The target is an HNH endonuclease from Enterococcus faecalis.

Target sequence: MKKKKNNPYKIIGDMVIMETFKNDIFIFDREDLELVLESTWCRNKSGGYLVSRREGKIVRLHRLLINAPKGYVVDHINGDILDNRKANLRIVSQKENSRNARLRKNNTTGYPGVSQKPNKRYRARIMVNRQEIALGTFDTFEEAKEARINAENKYFGAFAPHKGNLRYL

Starting minibinder: QKFFEQIKGKNFSKEAEEALEKLLEKIEKSKLNKKELLGLMIEVVEKISDEEEFINFLLIILRAQPSVKEIIQEVYDKYAKNQ

Predicted structure:
């Protein structure tokens, strides 16, 4: 068996600063160092999660560290997927993960669930219970945005993302 | 440019945000030598009030100029002394 080379790291106070071999910097709690050192970490794609192969399976660092239950997802509270301190991680339902996914950078309209098609029309959609619901295709961004907001109210109520971001309190 | 966007939505004080933006502007124009980098990072640390601000600051600069790892202990020691 070939020995795996450990990722380089420094301990700074109660945290660890570690590098992938492509020089991506990530952090986690010092108390988790022994667990993290059991394998070698990289990103699963440019801008992707920290992953490792353990016992023939792909493991995501943030899920490993918080020991997430099956059927739940782990979210980064500050939106930085390279900050894996437990204080920055939370176990969330699929609904909340879908709401947060709209803030990811491949959304060219800047509004979650609303994308511009090649024909310059706008498509609105929403994820509910792991199923995508098409809300329609519209001539204007504002029409698509309105359809998205209405669906958020219908399916998420008080937790609808357009009502503000108070879930950290 | 895209590093400036990482400041948005992080709970920096106005003073810390301004100092961090100044540092990022200089890094964007050219990489800083060790002395320049340390000096400007210390200016930001003086305006940081809590650990979350410090961590966010550190991650932003590490990504903008990875050579920060060579001085990171000195920066942390200054932050810890201020606490």
């Amino acid at each position: 068996m070939k020995k795996k080379k450990n990722n380089p790291y420094k301990i700074i106070g109660d945290m660890v600063i570690m590098e992938t071999f492509k020089n991506d910097i990530f952090i986690f709690d010092r108390e988790d160092l022994e667990l993290v050192l059991e394998s070698t970490w990289c990103r699963n794609k440019s801008g992707g999660y920290l992953v490792s192969r353990r016992e023939g399976k792909i493991v995501r660092l943030h899920r490993l560290l918080i020991n997430a239950p099956k059927g739940y997802v782990v979210d980064h509270i500050n939106g930085d997927i390279l900050d894996n301190r437990k204080a920055n991680l939370r176990i969330v339902s699929q609904k909340e993960n879908s709401r947060n996914a709209r803030l990811r950078k491949n959304n060219t309209t800047g509004y979650p669930g609303v994308s511009q098609k090649p024909n310059k029309r706008y498509r609105a959609r929403i994820m509910v219970n792991r199923q995508e619901i098409a809300l329609g295709t519209f001539d204007t961004f504002e029409e698509a945005k309105e359809a998205r907001i209405n669906a958020e109210n219908k399916y998420f109520g008080a937790f609808a993302p357009h009502k503000g971001n108070l879930r950290y309190l | 440019q895209k590093f400036f966007e990482q400041i948005k939505g992080k709970n920096f004080s106005k003073e810390a945000e301004e100092a961090l933006e100044k540092l990022l502007e200089k890094i964007e124009k050219s990489k800083l030598n060790k002395k320049e980098l340390l000096g400007l990072m210390i200016e930001v640390v003086e305006k940081i009030s809590d650990e979350e601000e410090f961590i966010n600051f550190l991650l932003i600069i590490l990504r903008a100029q990875p050579s920060v790892k060579e001085i990171i202990q000195e920066v942390y020691d200054k932050y810890a002394k201020n606490q």

All structures and outcomes here were computed, and none was measured in a laboratory.

The first candidate carried Leu62Pro, in the binder's fourth helix, where leucine had packed against the target's Ile17 and Ile25. The mutation was predicted to be unfavorable for binding, so the starting design remained the reference, the best design so far. Proline only grazed Ile25, probably covering less of this hydrophobic patch while also straining the helix.

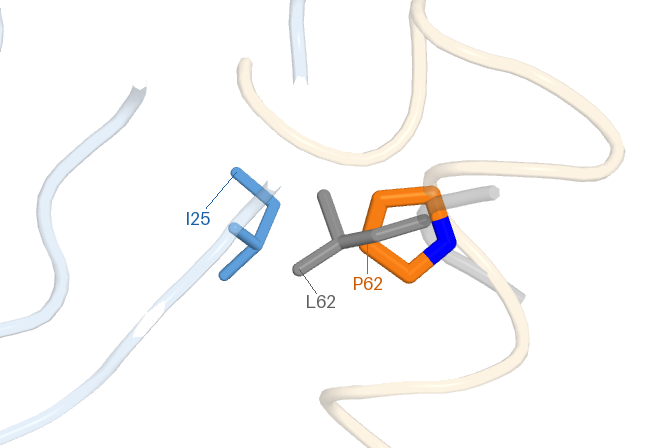
Leu62Pro near the target's Ile25, with the old side chain in gray, the new one in orange and the target in blue. These views use one predicted model apiece and draw its polar contacts as dashes; the discussion ignores those that don't recur across predictions.

Tyr76Thr changed a fifth-helix residue that had rested on the target's Ile12 and Gly13. With it in place, the modelled binder underperformed the reference. Threonine kept the Ile12 contact but lost Gly13, suggesting that the ring's reach mattered. A close approach between like charges, binder Glu52 and target Asp83, also disappeared, evidently without making up the loss.

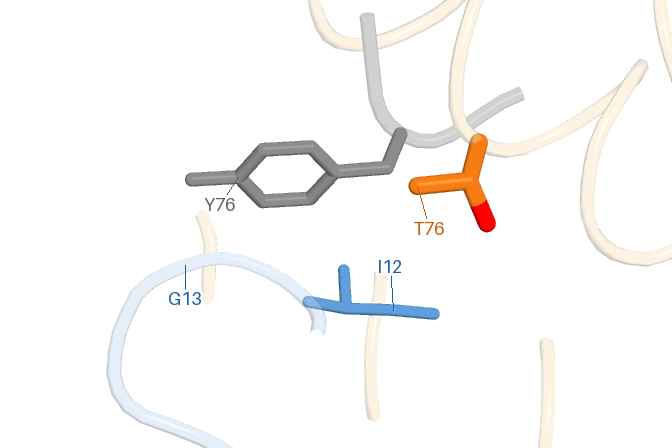
Tyr76Thr with the target's Ile12 and Gly13.

Arg63Tyr replaced a fourth-helix arginine that had formed a salt bridge with Asp80 in a target loop. Under this variant, the predicted interaction was strongly disfavored. No reliable binding pose emerged, so the new contacts could not be read, but an uncharged tyrosine cannot supply that salt bridge.

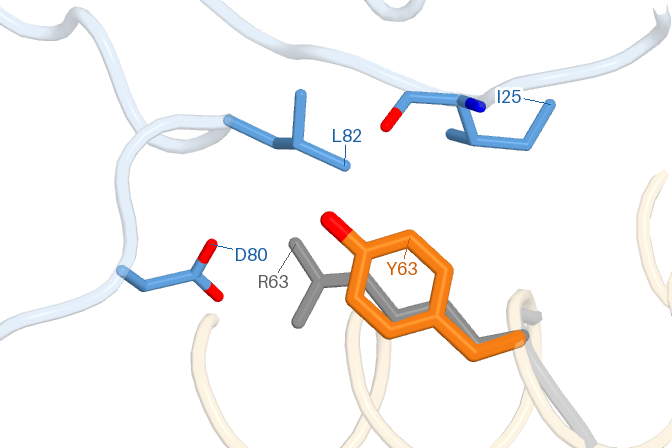
Arg63Tyr laid onto the earlier pose, beside the target's Ile25, Asp80 and Leu82.

Ile7Leu altered a first-helix residue that had no steady contact with the target. In the prediction, the binder held the target about as firmly as before. Leucine made no lasting contact either, and the reference was kept.

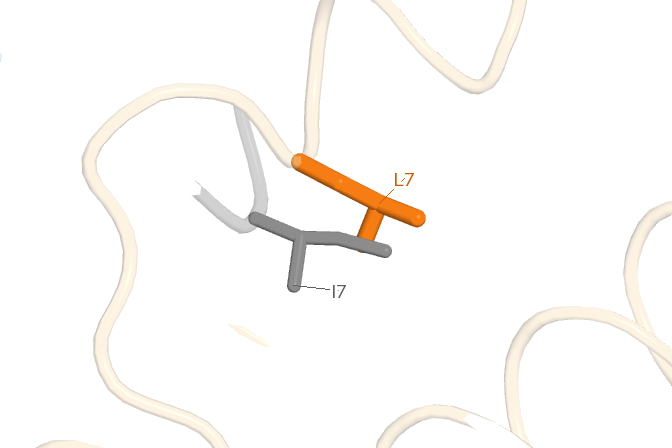
Ile7Leu, with no target residue close enough to draw.

Arg63Met returned to the arginine paired with the target's Asp80. The prediction was that a binder taking on this mutation would likely have impaired engagement. Again the pose was uncertain. Since a flexible neutral side chain and an aromatic one had both lost ground, the positive charge was probably what this position needed.

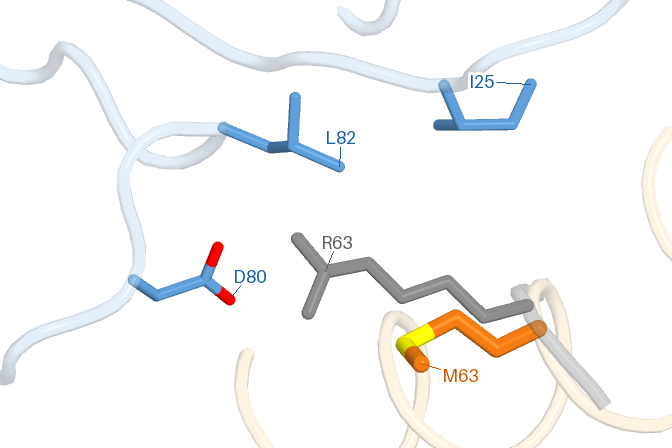
Arg63Met with the target's Ile25, Asp80 and Leu82.

Glu51Lys reversed the charge of a fourth-helix residue that had lacked a stable partner on the target. On this prediction, it would make binding stronger, and the candidate became the reference. Lysine formed a salt bridge with the target's Asp14, an acidic loop residue that glutamate would have tended to repel.

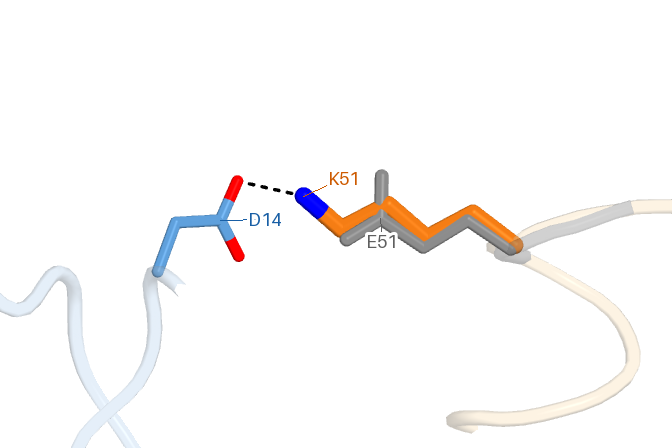
Glu51Lys beside the target's Asp14.

Glu5Phe put an aromatic ring in the first helix, where glutamate had made no persistent target contact. It was computed to be neutral for binding and was not kept. Phenylalanine found no steady partner, and a hydrophobic group generally adds little unless it has something to pack against.

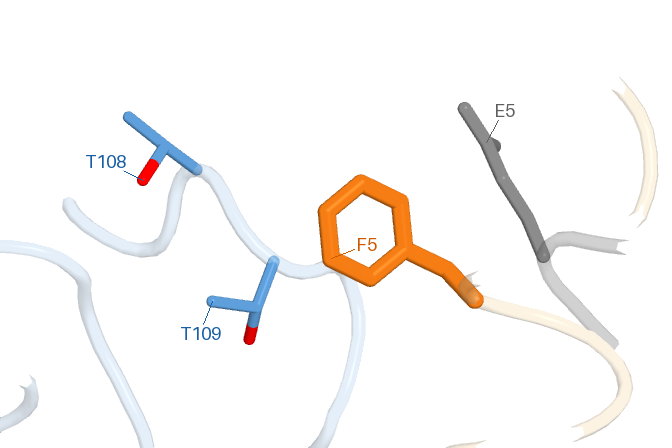
Glu5Phe with the target's Thr108 and Thr109.

Lys10Trp changed a binder loop residue that had hydrogen-bonded to the backbone of the target's Asn78. With tryptophan in place, the binder fell short of the reference in the prediction. The new residue merely brushed Asn78, and the pose shifted. The bulky, rigid ring probably could not place a hydrogen-bond donor where the flexible lysine had.

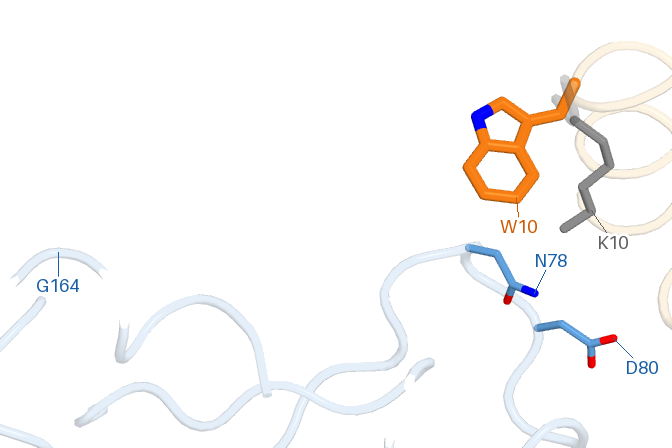
Lys10Trp with the target's Asn78, Asp80 and Gly164.

Lys2Asn lay near the start of the first helix, where lysine had no regular contact with the target. Under this variant, the modelled interaction was essentially unaffected. Asparagine likewise stayed unengaged, and the reference stood.

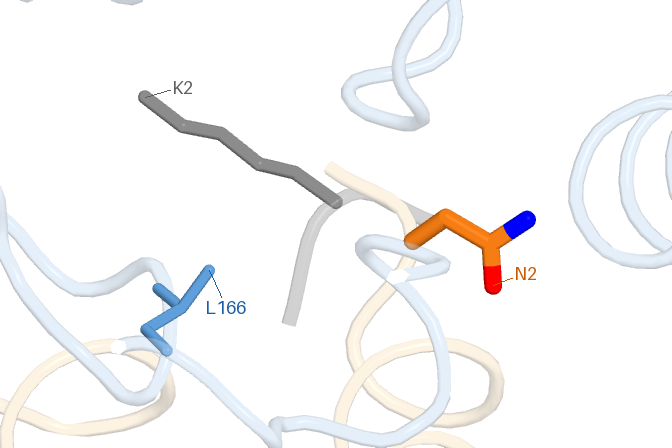
Lys2Asn near the target's Leu166.

Ile55Val shortened a fourth-helix side chain that had packed against the target's Met15 and Arg85. The binder was predicted to hold the target more firmly, and this became the reference, with Lys51 retained. Valine kept those contacts and added the target's Ile27, while binder Lys51 and Phe54 came to rest on Met15. Removing a little bulk may have let the helix settle closer.

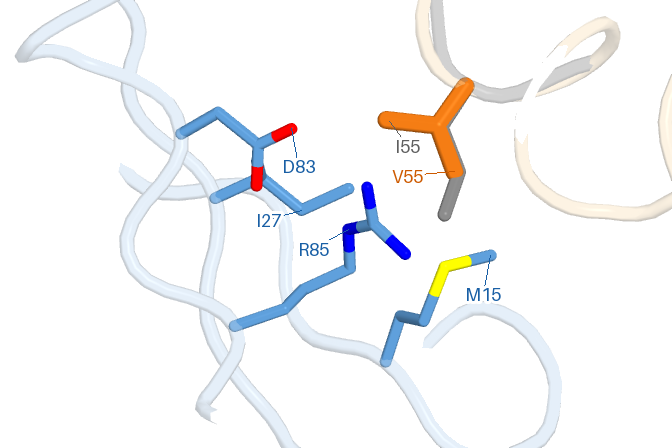
Ile55Val among the target's Met15, Ile27, Asp83 and Arg85.

Lys69Leu replaced a fifth-helix lysine that had formed a salt bridge with the target's Glu19. Engagement was expected to be enhanced, and the mutation joined Lys51 and Val55 in the reference. The salt bridge was gone, but Leu69 made a backbone hydrogen bond to the target's Lys10. Binder Tyr76 also gained contact with the target's Met15, while binder Phe54 lost it. Since a leucine side chain cannot hydrogen-bond, the benefit may have come indirectly, through better seating of the helix.

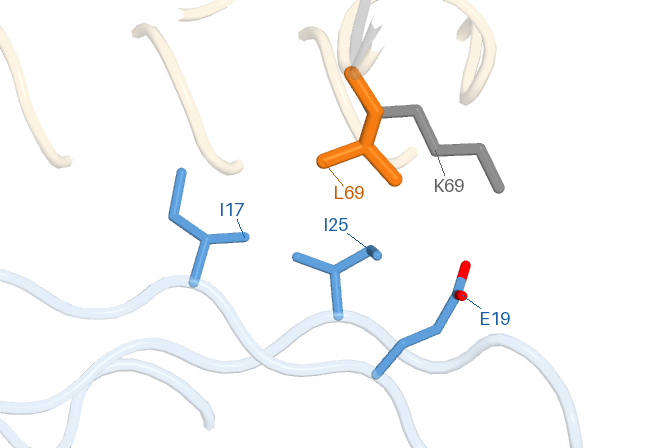
Lys69Leu with the target's Ile17, Glu19 and Ile25.

Gly39Asn added a side chain in the third helix, at a position without steady target contact. On this prediction, it would make binding no different. Asparagine gained no partner, and the mutation was not carried forward.

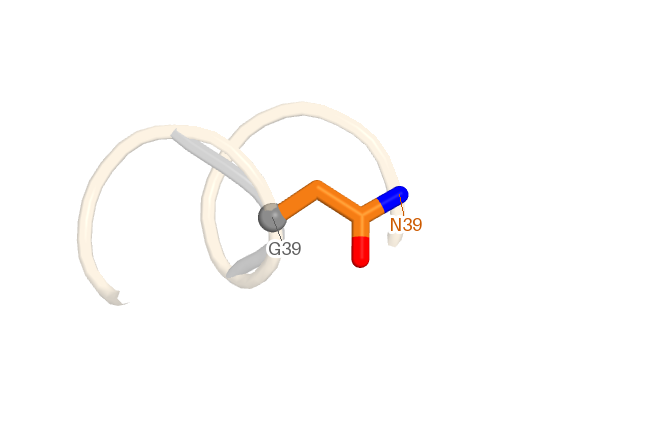
Gly39Asn, with no target residue within drawing range.

Gln73Pro changed a fifth-helix residue that had only lightly touched the target's Ile11 and Ile12. It was predicted to be unfavorable for binding. Pro73 and binder Leu69 both packed against the target's Lys10, but Leu69 lost its backbone hydrogen bond there, and the binder's own Lys10 and Asn56 lost their bonds to the target's Asn78. Proline lacks the amide hydrogen that a helix relies on, so a local distortion may have spread across the interface.

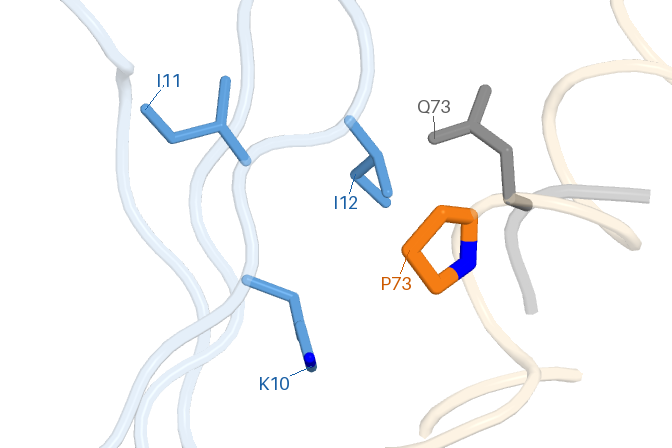
Gln73Pro with the target's Lys10, Ile11 and Ile12.

Glu21Arg reversed a charge in the second helix, where glutamate had no lasting target contact. With it in place, the modelled binder roughly matched the reference, which was retained. Arginine found no partner, unlike the earlier charge reversal at binder position 51. Binder Tyr76 lost its contact with the target's Met15, at no evident cost.

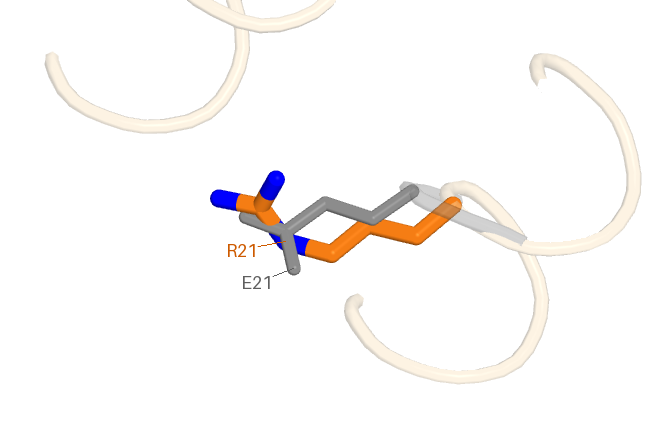
Glu21Arg, with no target residue near enough to show.

Ile42Leu exchanged isomers in the third helix, where isoleucine had not steadily touched the target. The predicted interaction was practically unaffected. Leucine also stayed out of the interface and was not adopted.

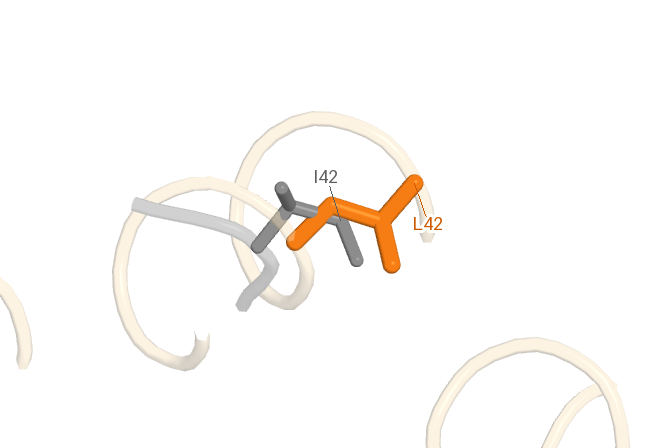
Ile42Leu, with no target residue close enough to appear.

Tyr76Thr was then tried on the current reference, in which tyrosine covered the target's Ile12, Gly13 and Met15. In the prediction, the binder held the target far less firmly. Threonine reached only Ile12. Binder Lys10 also lost its bond to the target's Asn78, and binder Lys51 and Val55 lost their packing on the target's Met15 and Ile27, respectively. The penalty was larger than in the starting design, perhaps because the ring now helped to hold these other contacts in place.

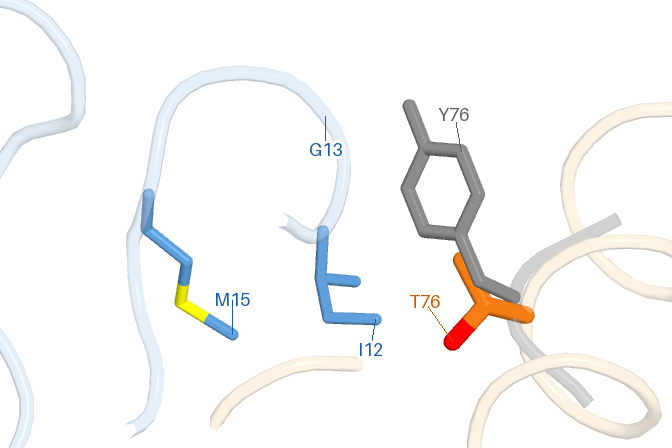
Tyr76Thr with the target's Ile12, Gly13 and Met15.

Lys51His replaced the fourth-helix lysine that had paired with the target's Asp14 and lain against its Met15. The binder's engagement was expected to be impaired, and lysine was kept. Histidine just skimmed the target's Arg85, while binder Val55 and Tyr76 lost their respective contacts with the target's Ile27 and Met15. Shorter and mostly uncharged at neutral pH, histidine probably lacked both the reach and the charge to pair with Asp14.

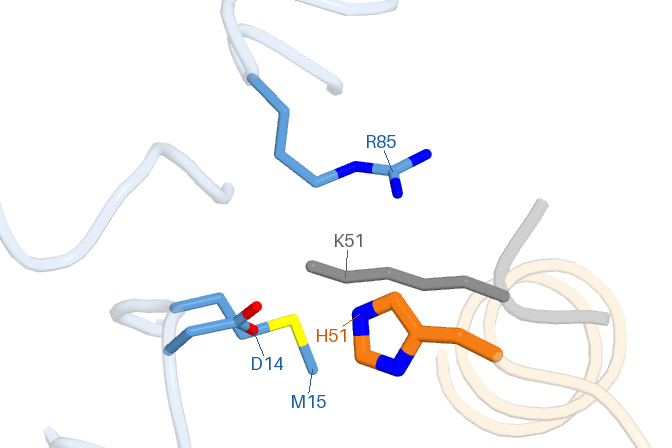
Lys51His with the target's Asp14, Met15 and Arg85.

The best design overall was Glu51Lys/Ile55Val/Lys69Leu. It was predicted to bind far better than the starting design, with a confidently modelled interface.

Final sequence: QKFFEQIKGKNFSKEAEEALEKLLEKIEKSKLNKKELLGLMIEVVEKISDKEEFVNFLLIILRAQPSVLEIIQEVYDKYAKNQ

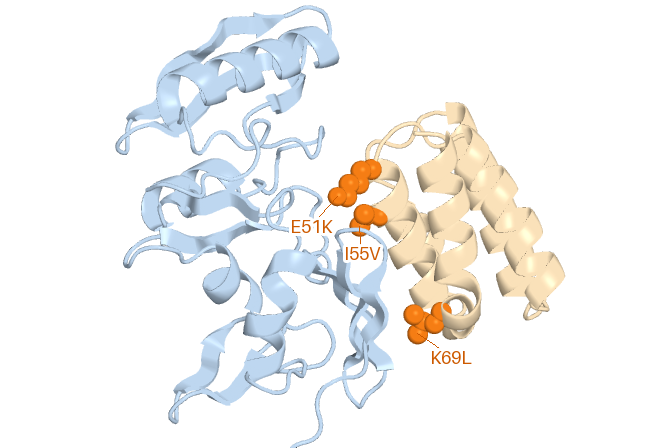
The final complex, with the target in pale blue, the binder in pale orange and the side chains that differ from the start as orange spheres.

For this target, the predictions favored hydrophobic packing by the binder's fourth and fifth helices on the strand residues Ile12, Met15, Ile17, Ile25 and Ile27. That meant a compact valine at binder position 55, leucine at 62 and the broad tyrosine ring at 76, with Leu59 and Ile72 contributing contacts that were never tested by mutation. Leucine was preferred at binder position 69, even at the price of a salt bridge.

At the target's loops, the predictions favored long, positively charged binder side chains: Lys51 for Asp14, Arg63 for Asp80 and Lys10 for the backbone of Asn78. Binder Asn56 also hydrogen-bonded to the target's Asn78, and binder Glu52 paired with its Arg85, though neither was varied. Mutations away from the interface made little computed difference. The changes to avoid, on these predictions, were proline in the contacting helices, a small threonine at binder position 76, tryptophan at 10, and loss of the positive charge at 51 or 63.